# Fitting a minibinder to a DUF4351 protein

A lone tryptophan stands out in this largely helical site, among aliphatic side chains and scattered charges. The target is a DUF4351 domain-containing protein from Gammaproteobacteria, possibly just one domain of it. All structures and binding effects described here are computed, not measured.

Target sequence: MEASDNVFALVVMAQIRAKVTDDAETLKRWKFRLMRLMYERGYERALIVELFRLIDWMIRLPEELEAEFRRELYAYEEQYQMPYVTTVERAGIEKGKIVGMQQGEATILMMQLEEKFGSDSLAAHRERIVAADPEELLQWSKRILTAETPETVFH

Starting binder, 65 residues: GDEFMEKLIKEFAQTAAKIYERLEKYDDDDPDSIMDVFEAFLDFLVAILKLIRAARKEDDDDEED

Folding the sequences together gives this model.
Amino acid sequence: MEASDNVFALVVMAQIRAKVTDDAETLKRWKFRLMRLMYERGYERALIVELFRLIDWMIRLPEELEAEFRRELYAYEEQYQMPYVTTVERAGIEKGKIVGMQQGEATILMMQLEEKFGSDSLAAHRERIVAADPEELLQWSKRILTAETPETVFH
Amino acid sequence: GDEFMEKLIKEFAQTAAKIYERLEKYDDDDPDSIMDVFEAFLDFLVAILKLIRAARKEDDDDEED
């Protein structure tokens, strides 16, 4: 499972939007440019599908703009004979491995805690991270990006 | 620890730092500055996916015992 619920990606995207723009029309153009860049880099199909799910989850557009984005994406994929994402969406494959999302996020947070603050910090906080609910994981994932001490992550 | 996992964690941290570096240089009047941010962001997303995939494989291996 899936990067689609990854809290670190959401936090970074929110910071990009805060710095640059929150206009929905501009976000649609960004979403499309990001998809196009992904194709231009020549990633394997499985990676493109995973990246699309993450990007789609992070960049939510109003319904009308989402429909416009999808039409542009389908046209782009048809023009270049790269039906990777549209095939996945038409098949409806995106449902569910939600249970694994929280475990993946907790694992990444534990890895970041150890890398940033050392193994003693991880040992001190591992159980609370593993037992955390989604709201707690979100809060701590935001804090660890700027925390100067491990204690400021969890207060 | 696993040298491969440590490499992925360091790569992840480097891609995150690159995003913030490019955001510091972002200029509304320079159309290339937003593409620099997008390129760094895409690298960051790839690094996240690599970490998640590596973490899943480690869990699967542990369960096989």
């Amino acid at each position: 499972m899936e990067a689609s619920d990854n809290v670190f990606a959401l936090v970074v995207m929110a910071q990009i939007r805060a710095k640059v723009t929150d206009d929905a029309e501009t976000l649609k153009r960004w979403k499309f440019r990001l998809m196009r860049l992904m194709y231009e880099r020549g990633y394997e199909r499985a990676l493109i599908v995973e990246l699309f799910r993450l990007i789609d989850w992070m960049i939510r557009l109003p319904e009308e703009l989402e429909a416009e984005f999808r039409r542009e994406l389908y046209a782009y994929e048809e023009q270049y004979q790269m039906p990777y994402v549209t095939t996945v969406e038409r098949a409806g494959i995106e449902k569910g491995k939600i249970v694994g999302m929280q475990q993946g996020e907790a694992t990444i947070l534990m890895m970041q805690l150890e890398e940033k603050f050392g193994s003693d910090s991880l040992a001190a906080h591992r159980e609370r991270i593993v037992a955390a609910d989604p709201e707690e994981l979100l809060q701590w994932s935001k804090r660890i990006l700027t925390a100067e001490t491990p204690e400021t992550v969890f207060h | 620890g696993d040298e491969f996992m440590e490499k992925l964690i360091k790569e992840f941290a480097q891609t995150a730092a690159k995003i913030y570096e490019r955001l510091e240089k972002y200029d509304d009047d320079d159309p290339d500055s937003i593409m620099d941010v997008f390129e760094a962001f895409l690298d960051f997303l790839v690094a996240i996916l690599k970490l998640i995939r590596a973490a899943r494989k480690e869990d699967d291996d542990d369960e096989e015992d």

Mutations always refer to the binder. Each variant is built on the working design, is compared with it, and replaces it only if predicted to be better.

## Leu23Ala/Arg56Lys

What happens when helix 1 loses a leucine and helix 2 swaps positive residues?

Result: The pair is predicted to destabilize the complex. Leu23 lies against target Ile16 and Lys19, while Arg56 only grazes Met1. The variant has no reliable pose; lost leucine packing is a plausible but untested cause.

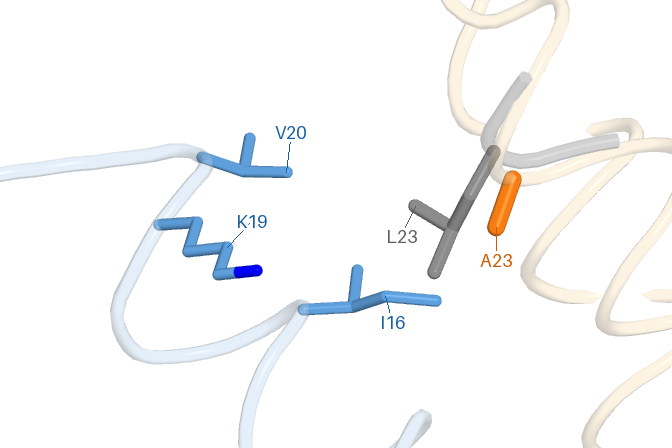
Leu23Ala near target Ile16, Lys19 and Val20, with the old side chain gray, the new one orange and target residues blue. Dashes in these pictures mark polar contacts in a single prediction; some don't hold up in repeat predictions, and the text doesn't count them.

## Ile34Tyr

Does an aromatic ring suit this helix 2 position?

Result: The predicted effect is negative. Ile34 rests on target Val20 and Trp30. With tyrosine, the binder cannot be placed confidently, perhaps because the ring fits poorly there.

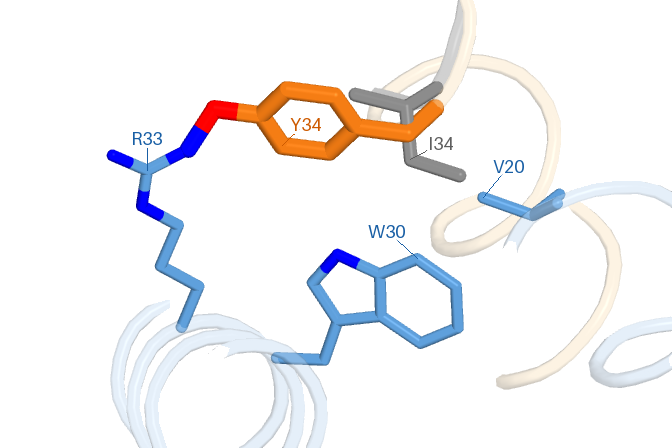
Ile34Tyr beside target Val20, Trp30 and Arg33.

## Phe41Tyr/Leu45Ile

How do two conservative changes in helix 2 fare?

Result: The modelled interface deteriorates sharply. Phe41 sits among target Val12, Met13, Ile16, Leu34 and Met58, and Leu45 meets Leu54, Ile55 and Met58. No dependable pose remains. Burying a hydroxyl could be costly, as could branching next to the helical backbone.

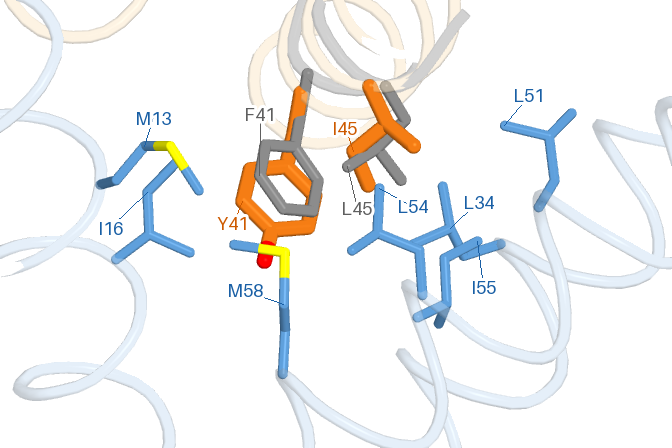
Phe41Tyr/Leu45Ile with target Ile16, Leu34, Leu54 and Met58.

## Tyr26Arg

What does a positive charge do in the binder's loop?

Result: It is predicted to be severely damaging. Tyr26 covers target Val20, and with arginine the pose becomes uncertain. Arginine probably covers that nonpolar surface less well, and nearby target Lys19 may repel it.

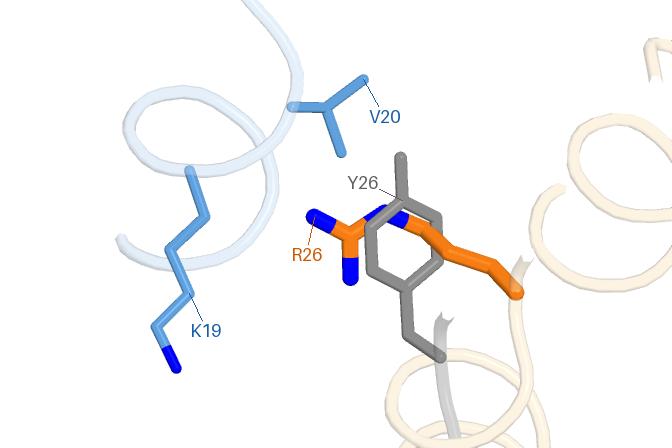
Tyr26Arg near target Lys19 and Val20.

## Leu42Ala/Leu45Asn

What follows when one helix 2 leucine shrinks and another turns polar?

Result: The predicted effect is strongly negative. Leu42 nestles among target Leu37, Met38, Arg41, Tyr43 and Leu51, with Leu45 on the neighbouring hydrophobic patch. The variant finds no convincing placement. A cavity at 42, a buried amide at 45, or both could be responsible.

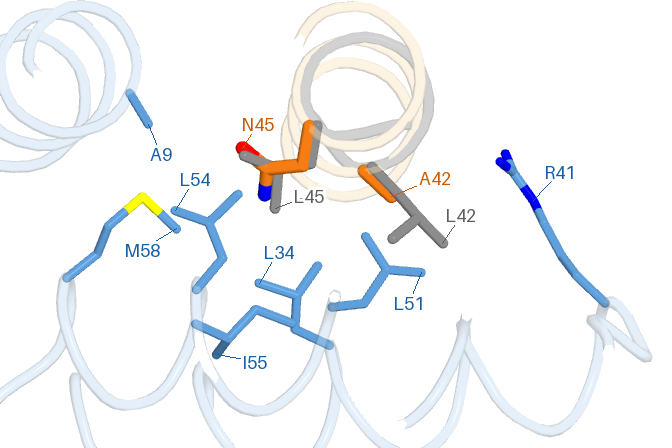
Leu42Ala/Leu45Asn laid onto the earlier pose, with target Arg41, Leu51, Ile55 and Met58.

## Leu42Trp/Val46Leu

How does the same region respond to larger side chains?

Result: This variant is predicted to destabilize the complex. Leu42 and Val46 both touch target Tyr43 and Leu51, so enlarging them together may crowd a shared space. The new pose is too uncertain to confirm this.

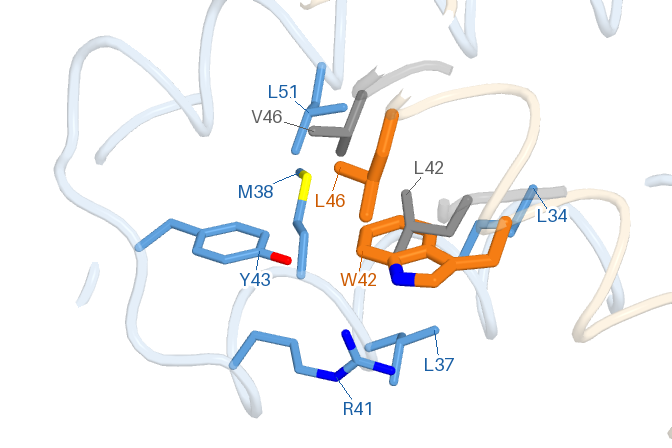
Leu42Trp/Val46Leu with target Leu37, Met38, Tyr43 and Leu51.

## Tyr20Asp/Ile34Lys

What is the effect of adding a charge to each helix?

Result: The modelled interface deteriorates greatly. Tyr20 packs against and hydrogen-bonds to target Gln15, while Ile34 meets Val20 and Trp30. No trustworthy pose survives, possibly because charged groups substitute poorly for that packing.

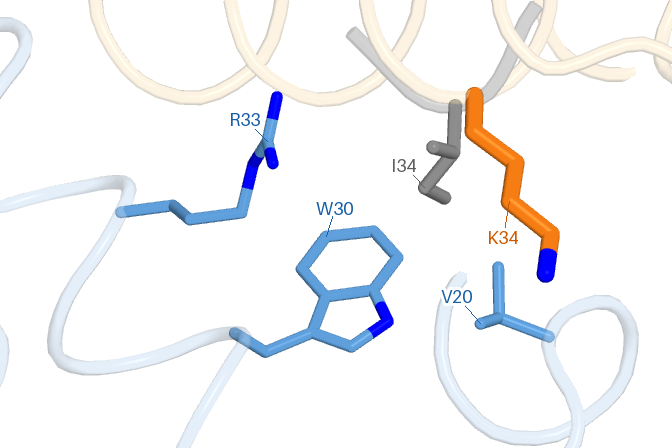
Ile34Lys beside target Val20, Trp30 and Arg33.

## Leu49Val

How does a shorter side chain fare at position 49 of helix 2?

Result: It is predicted to be advantageous. Leucine contacts target Glu50 and Leu51, whereas valine contacts Leu47 and Glu50. Binder Arg53 also gains a salt bridge to target Glu44, suggesting that the smaller residue lets the helix settle differently. Leu49Val joins the working design.

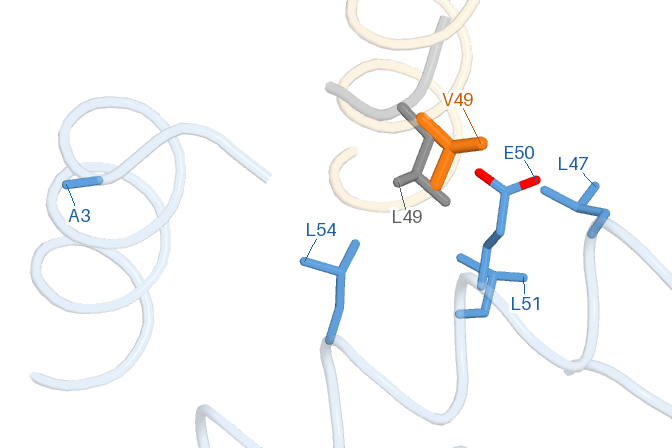
Leu49Val with target Leu47, Glu50 and Leu51.

## Leu42Thr/Phe44Ile

What do two beta-branched residues do in helix 2?

Result: They are predicted to be highly damaging. Leu42 fills the pocket by target Leu37 and Met38, and Phe44 lies on Ala9 and Val12. The variant's placement is unreliable. Both replacements are smaller and threonine is polar, so poorer packing is a likely explanation.

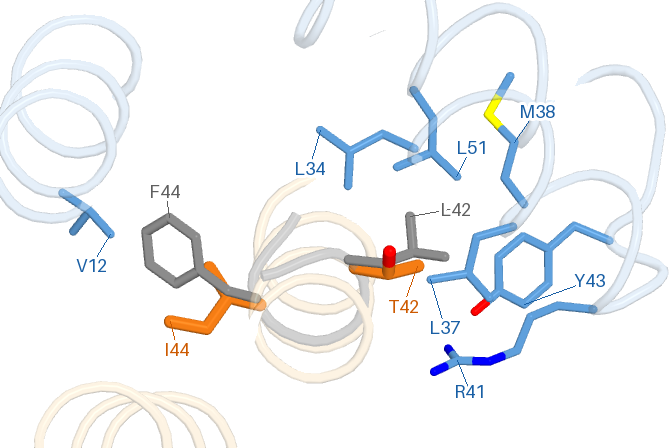
Leu42Thr/Phe44Ile laid onto the earlier pose, with target Val12, Leu37, Met38 and Tyr43.

## Leu45Ala

What happens when position 45 alone is trimmed?

Result: The mutation is predicted to be tolerated, without a gain, so Leu45 stays. Leucine contacts target Ile55 and Met58; alanine merely brushes Leu51 and Leu54. Binder Phe44 now reaches Met58, perhaps compensating, and Val37 shifts from target Ile16 to Trp30. Lost bulk at 45 therefore seems insufficient to explain the earlier setbacks.

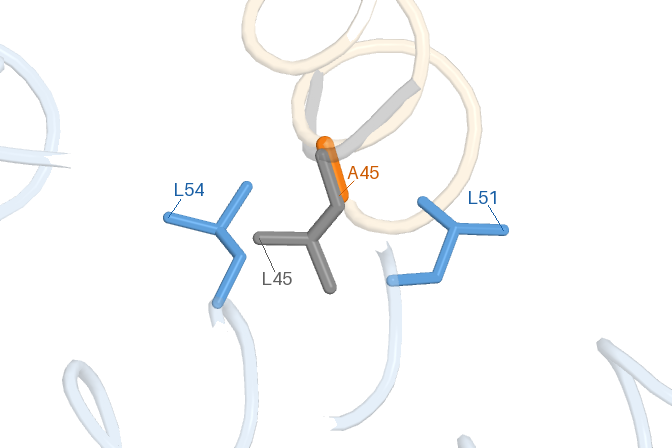
Leu45Ala near target Leu51 and Leu54, with the old binder laid onto the new pose.

## Met35Lys

How does lysine fare at this helix 2 position?

Result: The predicted effect is neutral, and Met35 is retained. Methionine leans on target Arg33, while lysine makes no lasting contact and binder Arg53 gains packing against target Glu50. The methionine contact appears dispensable.

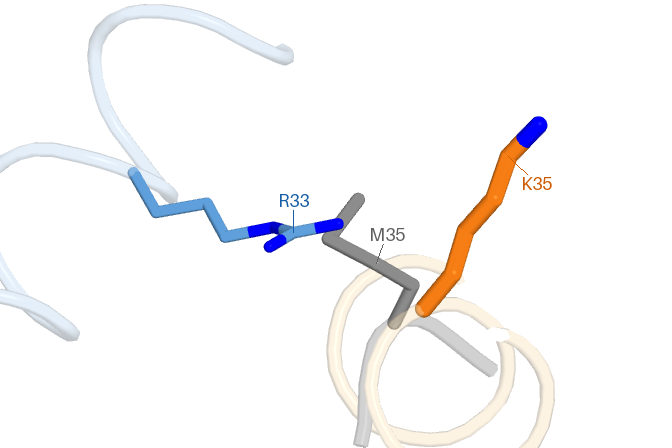
Met35Lys beside target Arg33.

## Val49Ala/Arg53Pro

What do alanine and proline do late in helix 2?

Result: They are predicted to destabilize the complex substantially. Val49's packing against target Leu47 and Glu50 dwindles to a faint touch on Leu47, and Arg53's salt bridges to Glu44 and Glu50 vanish. Proline may also distort the helix; these effects cannot be separated.

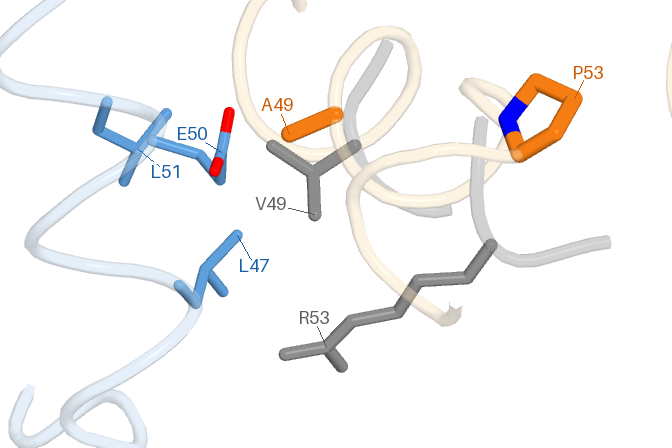
Val49Ala/Arg53Pro near target Leu47, Glu50 and Leu51, with the old binder laid onto the new pose.

## Leu45Val/Ile48Leu

How does the interface respond to two aliphatic swaps in helix 2?

Result: The predicted effect is sharply negative. Leu45 meets target Ile55 and Met58, while Ile48 skims Ala9 and Leu54. The variant lacks a credible pose, and these contacts do not explain why. With alanine tolerated at 45, valine's branching or the change at 48 is a likelier cause than size.

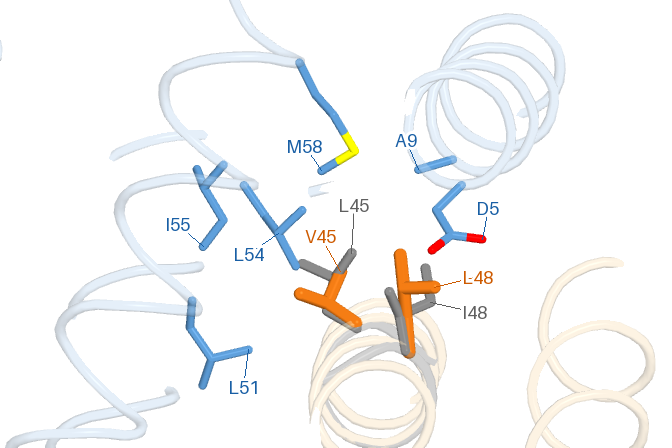
Leu45Val/Ile48Leu laid onto the earlier pose, with target Ala9, Leu54, Ile55 and Met58.

## Ile9Phe/Ile19Phe

What comes of adding two rings to helix 1?

Result: The modelled interface improves. Position 9 has no steady contact before or after, and position 19 keeps target Ile16 but loses Val12. Binder Leu23 moves from Ile16 to Gln15, Val37 moves from Ile16 to Trp30, and Phe41 loses Met13, while Glu39 gains a backbone hydrogen bond to target Arg41. The benefit may come from this repacking. Both mutations enter the working design, though neither can be credited alone.

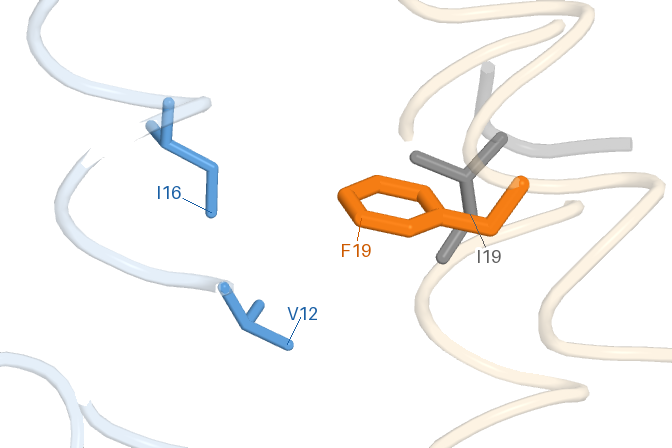
Ile19Phe with target Val12 and Ile16.

## Leu42Met/Arg56Glu

How do a flexible side chain and a charge reversal in helix 2 fare?

Result: Together they are predicted to stabilize the complex. Met42 keeps leucine's contacts and adds target Leu34, although binder Leu45 loses Met58. Glu56 lightly touches target Lys97, where arginine had no steady partner. Methionine's unbranched reach and the opposite charges could each contribute. Both mutations are carried forward.

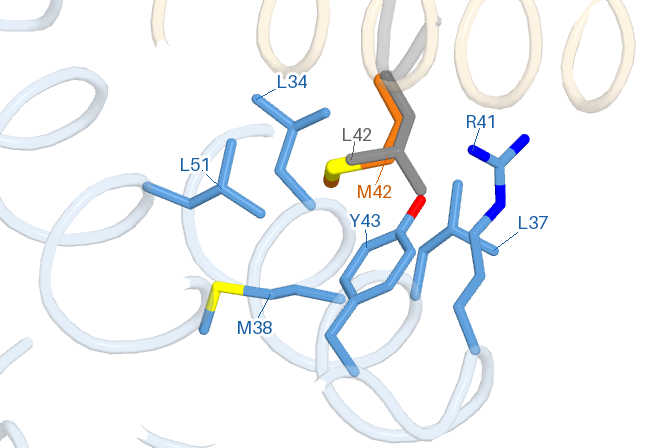
Leu42Met with target Leu34, Leu37, Met38 and Tyr43, the old binder laid onto the new pose.

## Asp43Asn/Lys50Arg

What happens when helix 2 loses an acid and trades lysine for arginine?

Result: The pair is predicted to be tolerated, leaving the working design unchanged. Asp43's salt bridge to target Arg41 becomes a hydrogen bond, and position 50 makes no consistent contact either way. A neutral polar partner may suffice for Arg41.

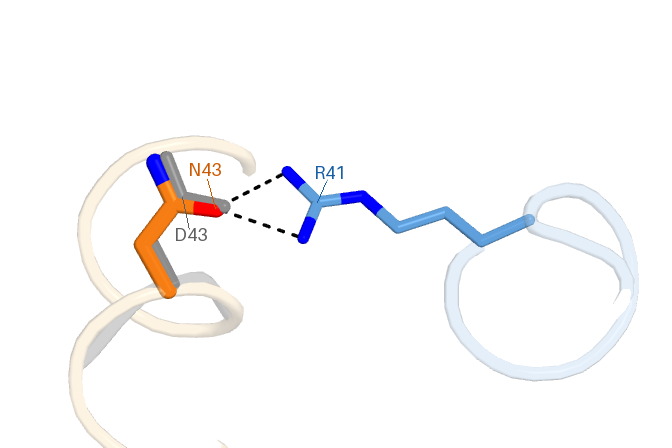
Asp43Asn beside target Arg41.

## Ile48Tyr

What does tyrosine do at position 48 of helix 2?

Result: It is predicted to be damaging. Tyrosine keeps isoleucine's contacts with target Phe8 and Leu54, adds Ile108 and hydrogen-bonds to Glu105. Binder Leu23, Glu24 and Leu45 gain contacts too, but Met42 and Val49 both lose target Leu51. The ring may displace helix 2 from packing that matters more than the additions.

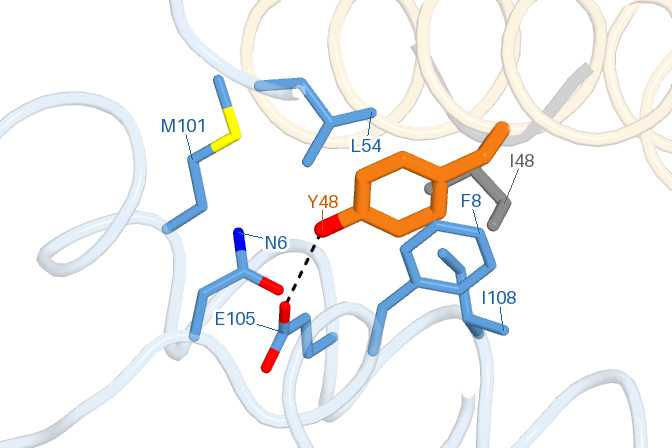
Ile48Tyr with target Phe8, Leu54, Glu105 and Ile108, the old binder laid onto the new pose.

## Tyr20Gln/Ile34Val

How does a smaller residue in each helix fare?

Result: The modelled interface deteriorates. Tyr20 lies against target Gln15 and Leu145, whereas glutamine only grazes Gln15. Ile34's faint contact with Arg33 disappears with valine. Losing the ring seems the larger change, but it is not tested alone.

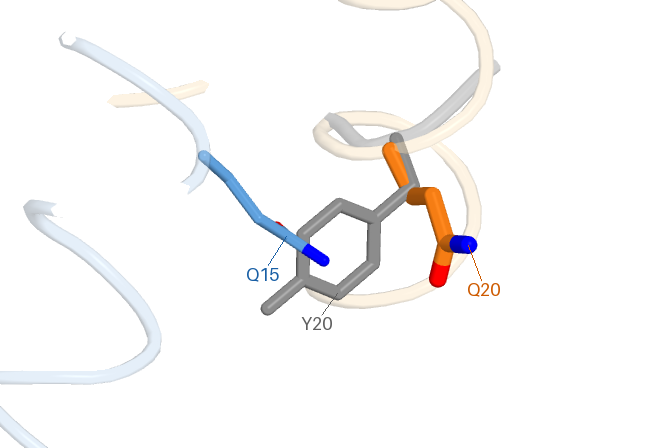
Tyr20Gln beside target Gln15, with the old binder laid onto the new pose.

## The final design

The best design carries Ile9Phe/Ile19Phe/Leu42Met/Leu49Val/Arg56Glu. It is predicted to be far better than the start, with a confidently modelled interface.

Final sequence: GDEFMEKLFKEFAQTAAKFYERLEKYDDDDPDSIMDVFEAFMDFLVAIVKLIRAAEKEDDDDEED

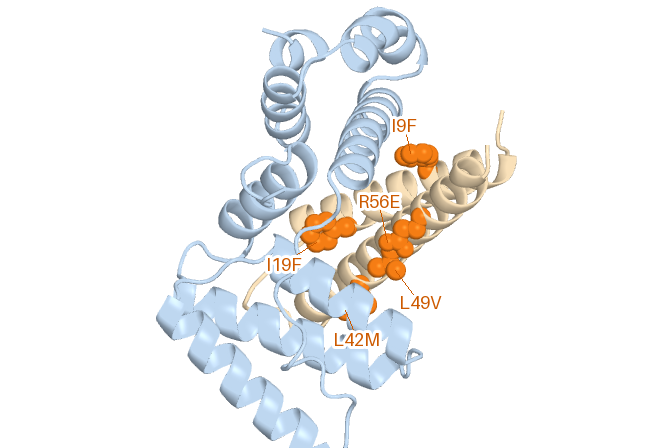
The final complex, with the target pale blue, the binder pale orange and the mutated side chains as orange spheres.

## What this target wants

The predictions favor a hydrophobic face on helix 2. Binder Phe38 and Phe41 cover target Trp30 and Leu34, Phe44 meets Phe8 and Val12, and Val46 meets Tyr43 and Leu51. Position 42 appears to suit methionine or leucine in the pocket by target Leu37 and Met38. Valine is favored over leucine at 49, and isoleucine over tyrosine at 48 and 34. Position 45 accepts leucine or alanine.

Helix 1 and the loop supply aromatic cover: Phe9 by target Gly104, Phe12 on Phe8, Phe19 on Ile16, Tyr20 on Gln15 and Leu145, and Tyr26 on Val20. Complementary charges line the edges, pairing binder Glu24 with target Lys19, Glu39 and Asp43 with Arg41, and Arg53 with Glu50, though a neutral amide is tolerated at 43.

The predictions argue against arginine at 26 and added bulk at 34 or 48. More tentatively, since these changes come in pairs, they disfavor polar groups in the hydrophobic core, very small or very large residues at 42, beta-branching at 45, losing the ring at 20, and proline at 53.